# A nanobody against enoyl-CoA hydratase

## The sequences and the site

Target, an enoyl-CoA hydratase from Alphaproteobacteria: MSTVTTDCLLYTRHSTEGVAEITFNRPTCMNALNLDMAAAFAEAATAAANDPKVRVLVLTGRGTSFMSGGDIHAFHKLLSAPAAERRDHIARLIDFTHQAVTALRRMEKPVIAGIHGTAAGPGIGITLACDLVVASDRAVFQMAYGPLGTTPEAGATHALPRLVGSRRAAELALLDRRLTALEALELGIVNRICPAPMLAEETRCVARKLACGAANASGRTKRLLYLSLEHNFQQQLAAERETFLSAIDSGEFAEGITAFVERRKPFFGQC

Starting nanobody (VHH): QVQLVESGGGLVQPGRSLRLSCAASGYTVRNHRTAWYRQAPGKQRELVASIIVSGSTKYADSVKGRFTISRDNGKNTVYLQMNSLKPEDTAVYYCNVGFLGYWGQGTQVTVSS

A model of the two together, with the target as the first chain:
Amino acid sequence: MSTVTTDCLLYTRHSTEGVAEITFNRPTCMNALNLDMAAAFAEAATAAANDPKVRVLVLTGRGTSFMSGGDIHAFHKLLSAPAAERRDHIARLIDFTHQAVTALRRMEKPVIAGIHGTAAGPGIGITLACDLVVASDRAVFQMAYGPLGTTPEAGATHALPRLVGSRRAAELALLDRRLTALEALELGIVNRICPAPMLAEETRCVARKLACGAANASGRTKRLLYLSLEHNFQQQLAAERETFLSAIDSGEFAEGITAFVERRKPFFGQC
Amino acid sequence: QVQLVESGGGLVQPGRSLRLSCAASGYTVRNHRTAWYRQAPGKQRELVASIIVSGSTKYADSVKGRFTISRDNGKNTVYLQMNSLKPEDTAVYYCNVGFLGYWGQGTQVTVSS
Repeated sequence: MSTVTTDCLLYTRHSTEGVAEITFNRPTCMNALNLDMAAAFAEAATAAANDPKVRVLVLTGRGTSFMSGGDIHAFHKLLSAPAAERRDHIARLIDFTHQAVTALRRMEKPVIAGIHGTAAGPGIGITLACDLVVASDRAVFQMAYGPLGTTPEAGATHALPRLVGSRRAAELALLDRRLTALEALELGIVNRICPAPMLAEETRCVARKLACGAANASGRTKRLLYLSLEHNFQQQLAAERETFLSAIDSGEFAEGITAFVERRKPFFGQC
Repeated sequence: QVQLVESGGGLVQPGRSLRLSCAASGYTVRNHRTAWYRQAPGKQRELVASIIVSGSTKYADSVKGRFTISRDNGKNTVYLQMNSLKPEDTAVYYCNVGFLGYWGQGTQVTVSS
């Protein structure tokens, strides 16, 4: 296990498990997203995407909440700055955040969030960019943009209607509905909830299970699932065919097939 | 493909100044944490100074008030201005870009009479 740290973000590699973890590290302000954290997040997400030793990425937060929002004190300070400086700062914040969620969505590796406390503003948007979500039974989710006189970010307006449908997305975004963990589970925002003390263990369990799997097959499956949002039926069938055929010459296919015939557990190079 | 080229090292007398430069390509210094580290013979590499994306700086206690980290975004270059140099500052100085990042080859700084 190795950990690389900035003041605002931890990047941990569990090399024997093939798991990397990004941990937001501004616990004294509930991990409010500022420019430095967004830049570090983009760098870490990109590093995880490109590291062949990383099979699974986990996102967590230090302290009592995952991410309670953007850094509103930083925005307040920017109101005294020239308009061009305020615009440049916020545009860079958005660009770093979009680079990060693009890396999360496009990496051919599962991304799991472990959500505790509050996930609001960019916190819910980042949650929605993950492939799987485990939440504490005490977690709370909220868009939180309307009261600040602004609009959602972090890819939330793309992901939310695709997860919950347009009517429920409008309720969450326009009426700023606050969701409990159980409500988020019922809406399909969260895959699993657990008691707050068990969150770290449950999240690690999901991550280890995925890391033990066929990493290339898992990543290609993720790509196919997201391609379906842009493809018609015939385009998707063509993508399926090409993806399956590219896998049949792989060591993963040979091991998976052989292990099945031999009635043993397959070994995909991890665990 | 990230390249970091350090320059500006050399031999100087105590009390004098040097300015180290780190020219980066492949990474934009404006968008990454950038730092200077040093390693004296037989010692571990230690952080000297860092500047983060927002512009905040940090310094080792042994160099506060004497050293200044800065960057020129137009030249994609990070600087370490080293004033009031002491023999204890003798080391190889390394540029580091990105917190997961890349290292330069190092430049020797020697402070002696």

Residues are numbered sequentially along each chain, without an antibody numbering scheme. All structures and effects on binding described here were computed, and none was measured.

The site combined strand and helix surfaces of the target. In the starting model, the nanobody's CDR3 lay against target strand residues V4, T6, L9 and Y11 and helix residues A40, E43 and A44. CDR2 met target D7, L35, D36, A39 and F96, while CDR1 reached D88, R92, F96 and E43.

Each variant was made from the best design so far, called the reference, and compared with it. Mutations always refer to the nanobody.

## The loops around target D36 and R92

The first variant, N31→R/S54→L/L100→V, greatly reduced predicted binding. In the reference, CDR1 residue N31 hydrogen-bonded to target R92 and lay against F96. S54 in CDR2 hydrogen-bonded to target D36, and L100 in CDR3 covered V4, Y11, E43 and A44.

The variant could not be placed reliably on the target, so its contacts were unknown. Arginine may have been repelled by R92, leucine lacks serine's hydroxyl, and valine has less reach than leucine, but these effects could not be separated.

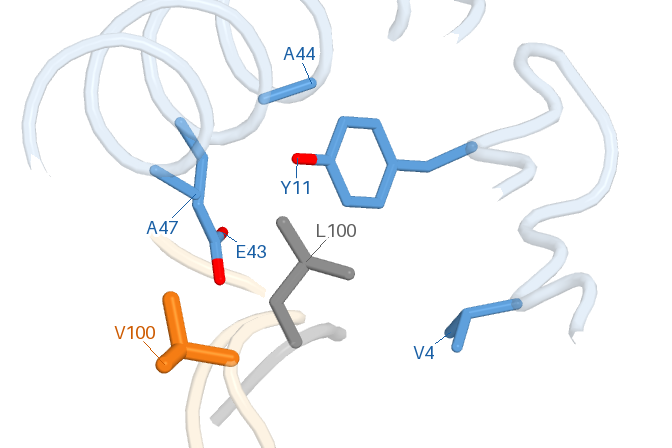
L100→V, with the variant laid onto the reference pose, near target V4, Y11, E43, A44 and A47; in the close-ups, old side chains are gray, new ones orange and target residues blue. Dashes in these pictures mark polar contacts in a single prediction; only those that persist from model to model count as bonds in the text.

With R30→Y/R33→Y/V53→I, predicted binding again fell sharply, and no dependable model of the complex emerged. R30 in CDR1 had formed a salt bridge with target D88 and a backbone hydrogen bond to R92, despite lying near that residue's like charge. R33 had only grazed target T6, while V53 in CDR2 had fitted against L35, A39 and F96. Tyrosine cannot replace a salt bridge, which offered one possible explanation among three simultaneous changes.

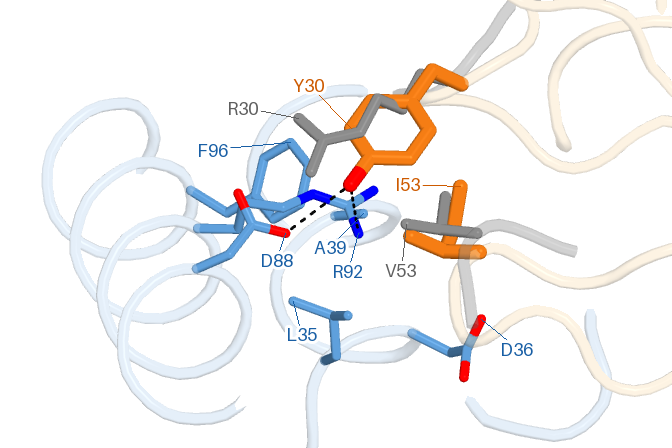
V53→I and R30→Y, with target L35, D36, A39, D88, R92 and F96.

The single mutation S54→Y greatly reduced predicted binding and likewise left the binding position uncertain. Serine had engaged target D36 through both its backbone and its side chain. Tyrosine also carries a hydroxyl, but at the far end of a large ring, so it probably could not reproduce this close arrangement. Crowding would also fit the earlier variant containing L54.

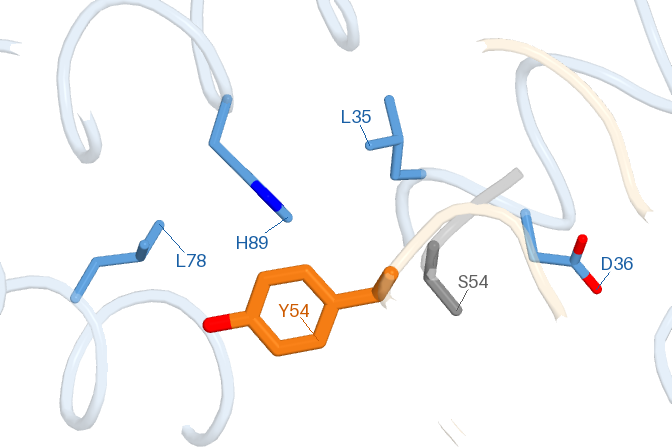
S54→Y, with target L35, D36, L78 and H89.

## The surfaces beside target E43 and D7

Predicted binding was reduced by R33→K/L100→N/G101→A. K33 gained a hydrogen bond to the backbone of target T5, and the backbone of nanobody G98 gained one to E43. However, N100 only brushed target V4, where leucine had covered V4, Y11, E43 and A44 and made a backbone hydrogen bond to E43. A101 lost glycine's faint contact with E43. The new polar bonds apparently did not make up for the lost hydrophobic packing, although no mutation was tested alone.

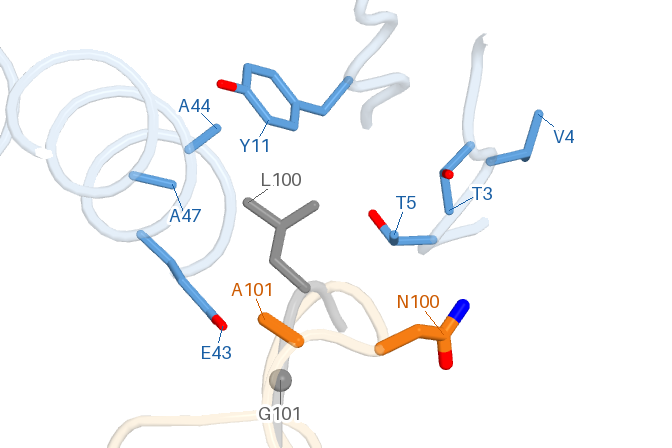
L100→N and G101→A, with target T3, V4, T5, Y11, E43, A44 and A47.

The combination V29→I/I52→F/G101→L improved predicted binding. In CDR2, I52 had rested against target D36, whereas F52 reached both D7 and D36. Nanobody K58 also settled against D7, its salt-bridge partner. In CDR3, L101 lay against target E43, which glycine had scarcely reached, although F99 lost contact with A44. Position 29 made no lasting target contact before or after.

Even acidic side chains have methylene groups against which a neighbor can pack, and the larger residues plausibly made use of them. The gain belonged to the set as a whole, and all three mutations entered the new reference.

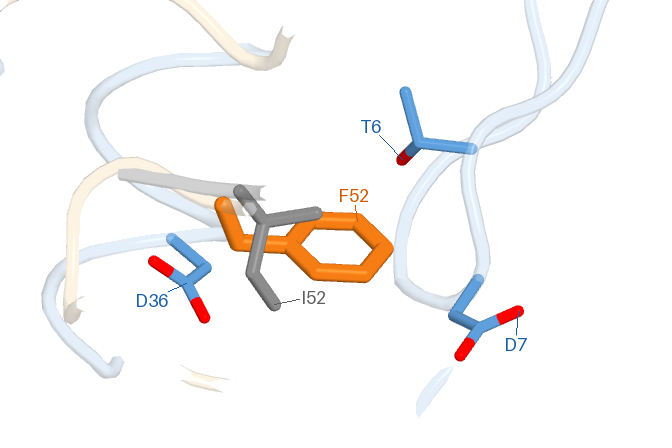
I52→F, with target T6, D7 and D36.

A large reduction in predicted binding followed N31→T/G98→N/F99→I. T31 stayed against target F96 but lost the hydrogen bond to R92, and N98, like glycine, only skimmed E43. F99 had spread across target V4, T6, L9, Y11, A40 and E43. Isoleucine gave up L9 and A40 while picking up A44.

Nearby, the hydrogen bond from nanobody H32 to target E43 disappeared, as did the contacts of L100 with A44 and L101 with E43. This suggested that CDR3 sat less well, without showing which mutation was responsible.

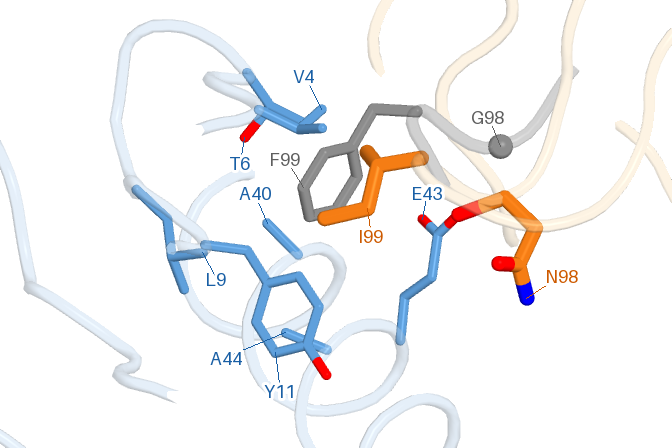
F99→I and G98→N, with target V4, T6, L9, Y11, A40, E43 and A44.

## CDR1 and the patch at target F96

T28→D reduced predicted binding. Neither residue at this CDR1 position made a sustained contact with the target. Elsewhere, nanobody F99 regained target A44 and L101 lost E43. An added negative charge might be unwelcome near an acidic site, but the contacts did not explain the result.

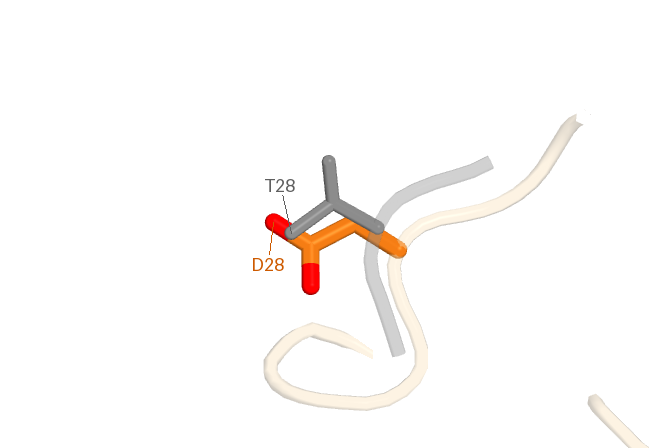
T28→D, with no target residue close enough to be drawn.

Made on its own, V53→I also reduced predicted binding. Isoleucine kept valine's contacts with target L35, A39 and F96 and its backbone hydrogen bond to D36, and nanobody L100 even gained A47. No lost contact accounted for the decline. Valine may already have filled the available space, leaving the extra carbon a poor fit.

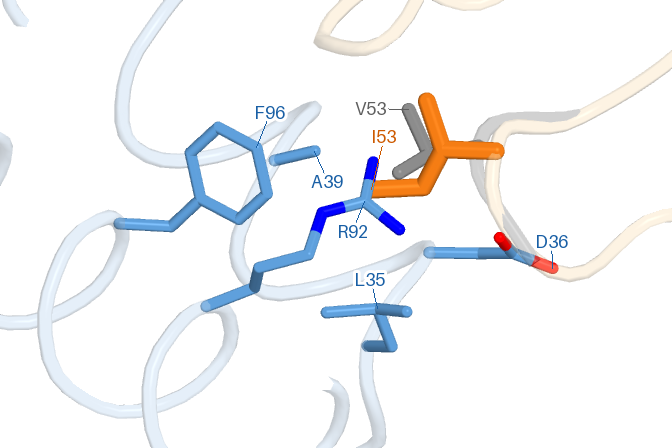
V53→I, with target L35, D36, A39, R92 and F96.

## CDR3 between the strands and the helix

The variant R30→T/F99→S/L101→P showed greatly reduced predicted binding. T30 kept the backbone hydrogen bond to target R92 but lost the salt bridge to D88. S99 made only glancing contacts with the surface that phenylalanine had covered, and P101 left target E43 and just reached R13.

Between them, nanobody L100 lost target V4, A44 and its backbone hydrogen bond to E43. New contacts of H32 with target E43 and L100 with A47 evidently offered little compensation. The variant had given up both a charge pair and a large hydrophobic side chain, and proline may also have constrained the loop.

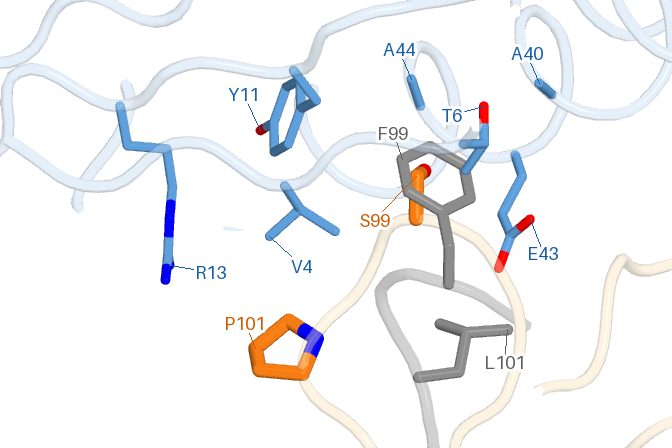
F99→S and L101→P, with target V4, T6, Y11, R13, A40, E43 and A44.

For S54→N/F99→L/L101→Y, predicted binding was reduced. N54 met target L35 and kept the backbone hydrogen bond to D36, but lost the side-chain bond. L99 contacted target L9, A40, E43 and A44 but no longer covered V4, T6 or Y11. Y101 left E43 and lightly touched T5.

Nanobody Y27 gained a hydrogen bond to target E43, and H32 and V53 gained packing. Meanwhile, K58 lost its packing against target D7, and L100 lost A44 and its backbone bond to E43. The pattern suggested that leucine, though hydrophobic, was too small to span the surface under F99, but the other mutations could also have contributed.

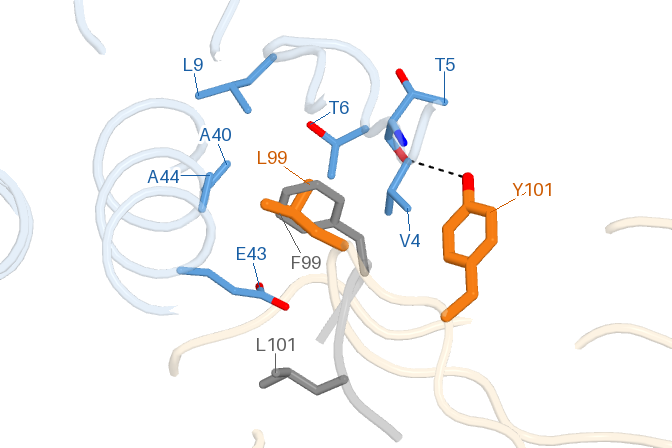
F99→L and L101→Y, with target V4, T5, T6, L9, A40, E43 and A44.

L101→Y alone reduced predicted binding. Tyrosine lay against target A47 instead of E43, and the contact with A44 passed from nanobody L100 to F99. Leucine's flexible side chain seemed better suited to lying along E43 than a rigid ring. This mutation could therefore explain some of the preceding variant's decline.

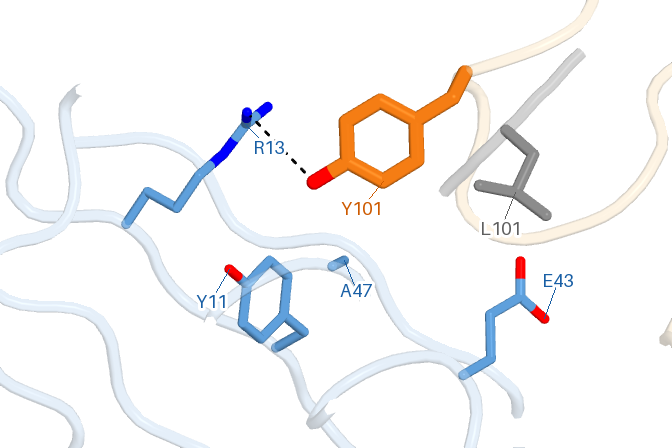
L101→Y, with target Y11, R13, E43 and A47.

## CDR2 and the aspartates D7 and D36

S56→R improved predicted binding. In the reference, this CDR2 serine hydrogen-bonded to target D36, whereas arginine formed salt bridges with both D7 and D36. Its length and broad, positively charged guanidinium group probably allowed it to serve both carboxylates at once. R56 was carried forward in the new reference.

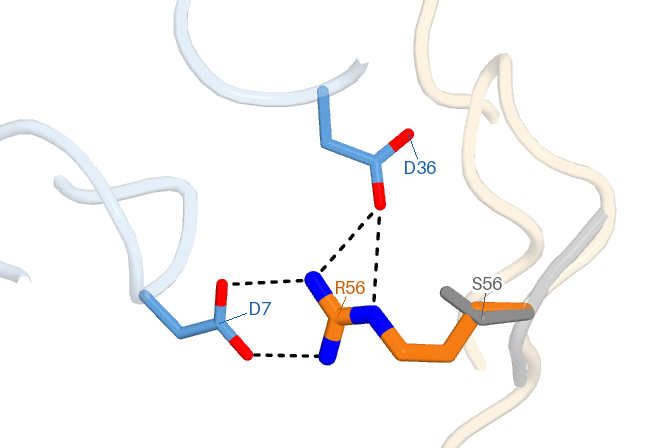
S56→R, with target D7 and D36.

Predicted binding was essentially unchanged by F52→Y. The ring still lay against target D7 and D36, and the hydroxyl added a hydrogen bond to D7. Such a bond can bring little net gain, because both partners must give up interactions with water to form it. The reference kept F52.

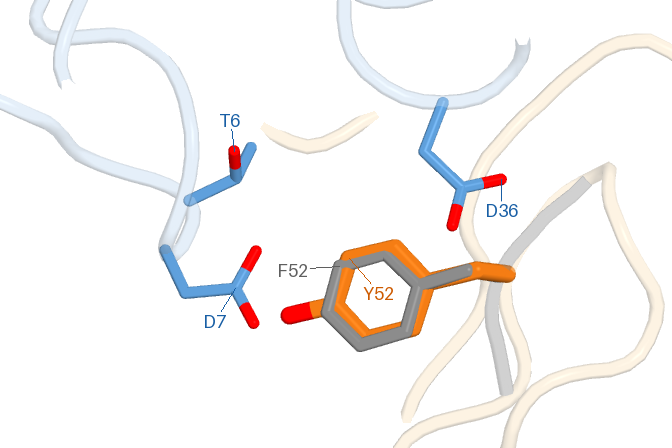
F52→Y, with target T6, D7 and D36.

## Aromatic side chains across the loops

Enlarging the CDR3 ring with F99→W reduced predicted binding. Tryptophan retained phenylalanine's contacts with target V4, T5, T6, L9, Y11 and A40 and the backbone hydrogen bond to E43. However, nanobody residues 99, 100 and 101 all stopped packing against E43, and L100 lost its backbone bond to it. The larger ring probably eased the loop away from the helix.

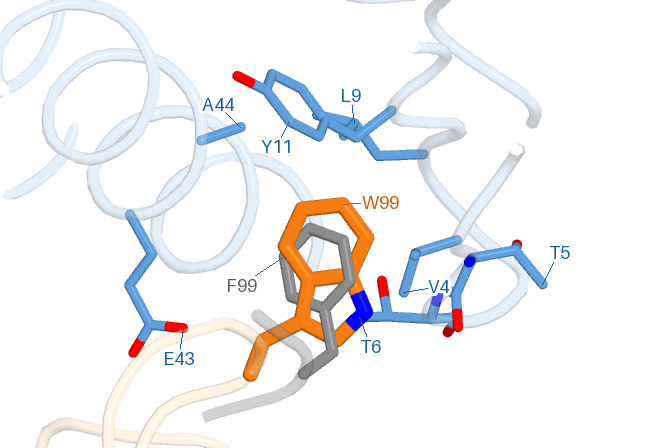
F99→W, with target V4, T5, T6, L9, Y11, E43 and A44.

In CDR1, Y27→S improved predicted binding. Neither tyrosine nor serine held a steady contact with the target, and the hydrogen bonds from nanobody N31 to target R92 and from H32 to E43 were lost. The contacts thus did not explain the gain, which may have come from a change in the loop's shape. The variant became the reference, suggesting that those bonds were dispensable.

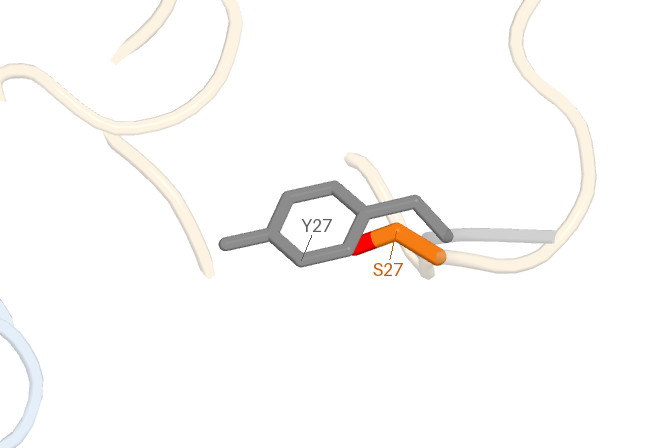
Y27→S, with no target residue close enough to be drawn.

F52→L reduced predicted binding. In this reference, phenylalanine lay across target T6, D7 and D36, but leucine reached only D36. Nanobody R56 lost its salt bridges to D7 and D36, and L100 lost its packing against E43, while R33 and K58 gained contacts with target T6 and D7, respectively. The ring therefore appeared both to cover target surface and to help position R56.

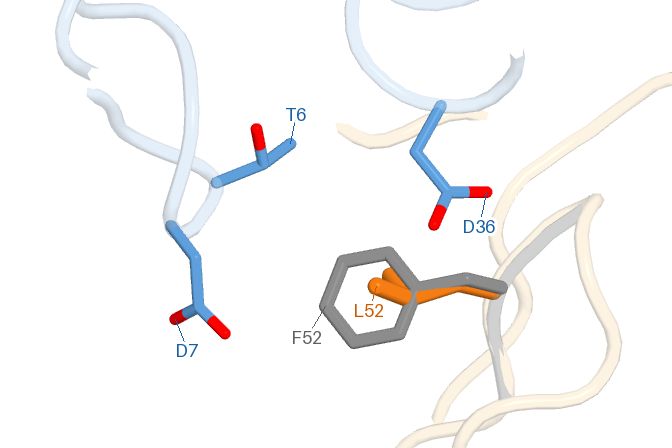
F52→L, with target T6, D7 and D36.

## What the target asks of a binder

The best design carried Y27→S/V29→I/I52→F/S56→R/G101→L. Its predicted binding was greatly improved over the start, and its interface was modelled with confidence.

Final sequence: QVQLVESGGGLVQPGRSLRLSCAASGSTIRNHRTAWYRQAPGKQRELVASIFVSGRTKYADSVKGRFTISRDNGKNTVYLQMNSLKPEDTAVYYCNVGFLLYWGQGTQVTVSS

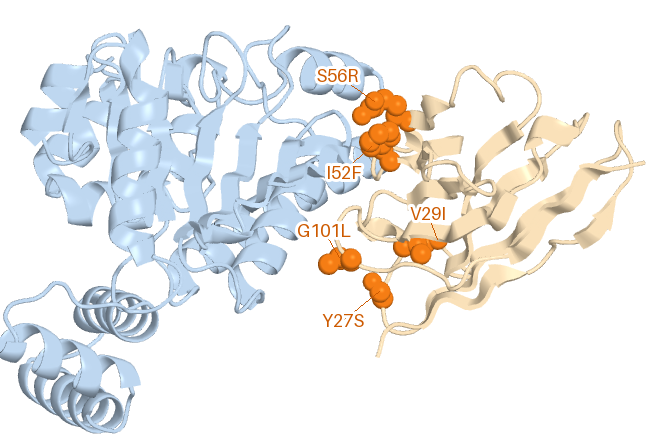
The whole final complex, with the target pale blue, the nanobody pale orange and the side chains that differ from the start as orange spheres.

In CDR3, the predictions favored a hydrophobic run of F99, L100 and L101. Phenylalanine spanned the target's strands and helix, L100 covered V4, Y11, A44 and A47, and all three lay against E43, with backbone hydrogen bonds from F99 and L100.

In CDR2, they favored an aromatic ring at 52, valine at 53 against target L35, A39 and F96, and a small hydrogen-bonding serine at 54. Arginine at 56 suited the target's D7 and D36, alongside the salt bridge from K58 to D7. In CDR1, the best design kept R30 paired with target D88 and N31 against F96, though neither was tested alone, and serine was preferred to tyrosine at 27.

The predictions argued against extra bulk at 53, 54 and 99, tyrosine at 101, leucine at 52 and aspartate at 28. Variants with smaller residues at 99 or 100 also fared worse, always in company with other mutations. Overall, the models favored closely fitted hydrophobic side chains and positive charge placed at the target's aspartates, while extra hydrogen bonds alone were no assurance of better predicted binding.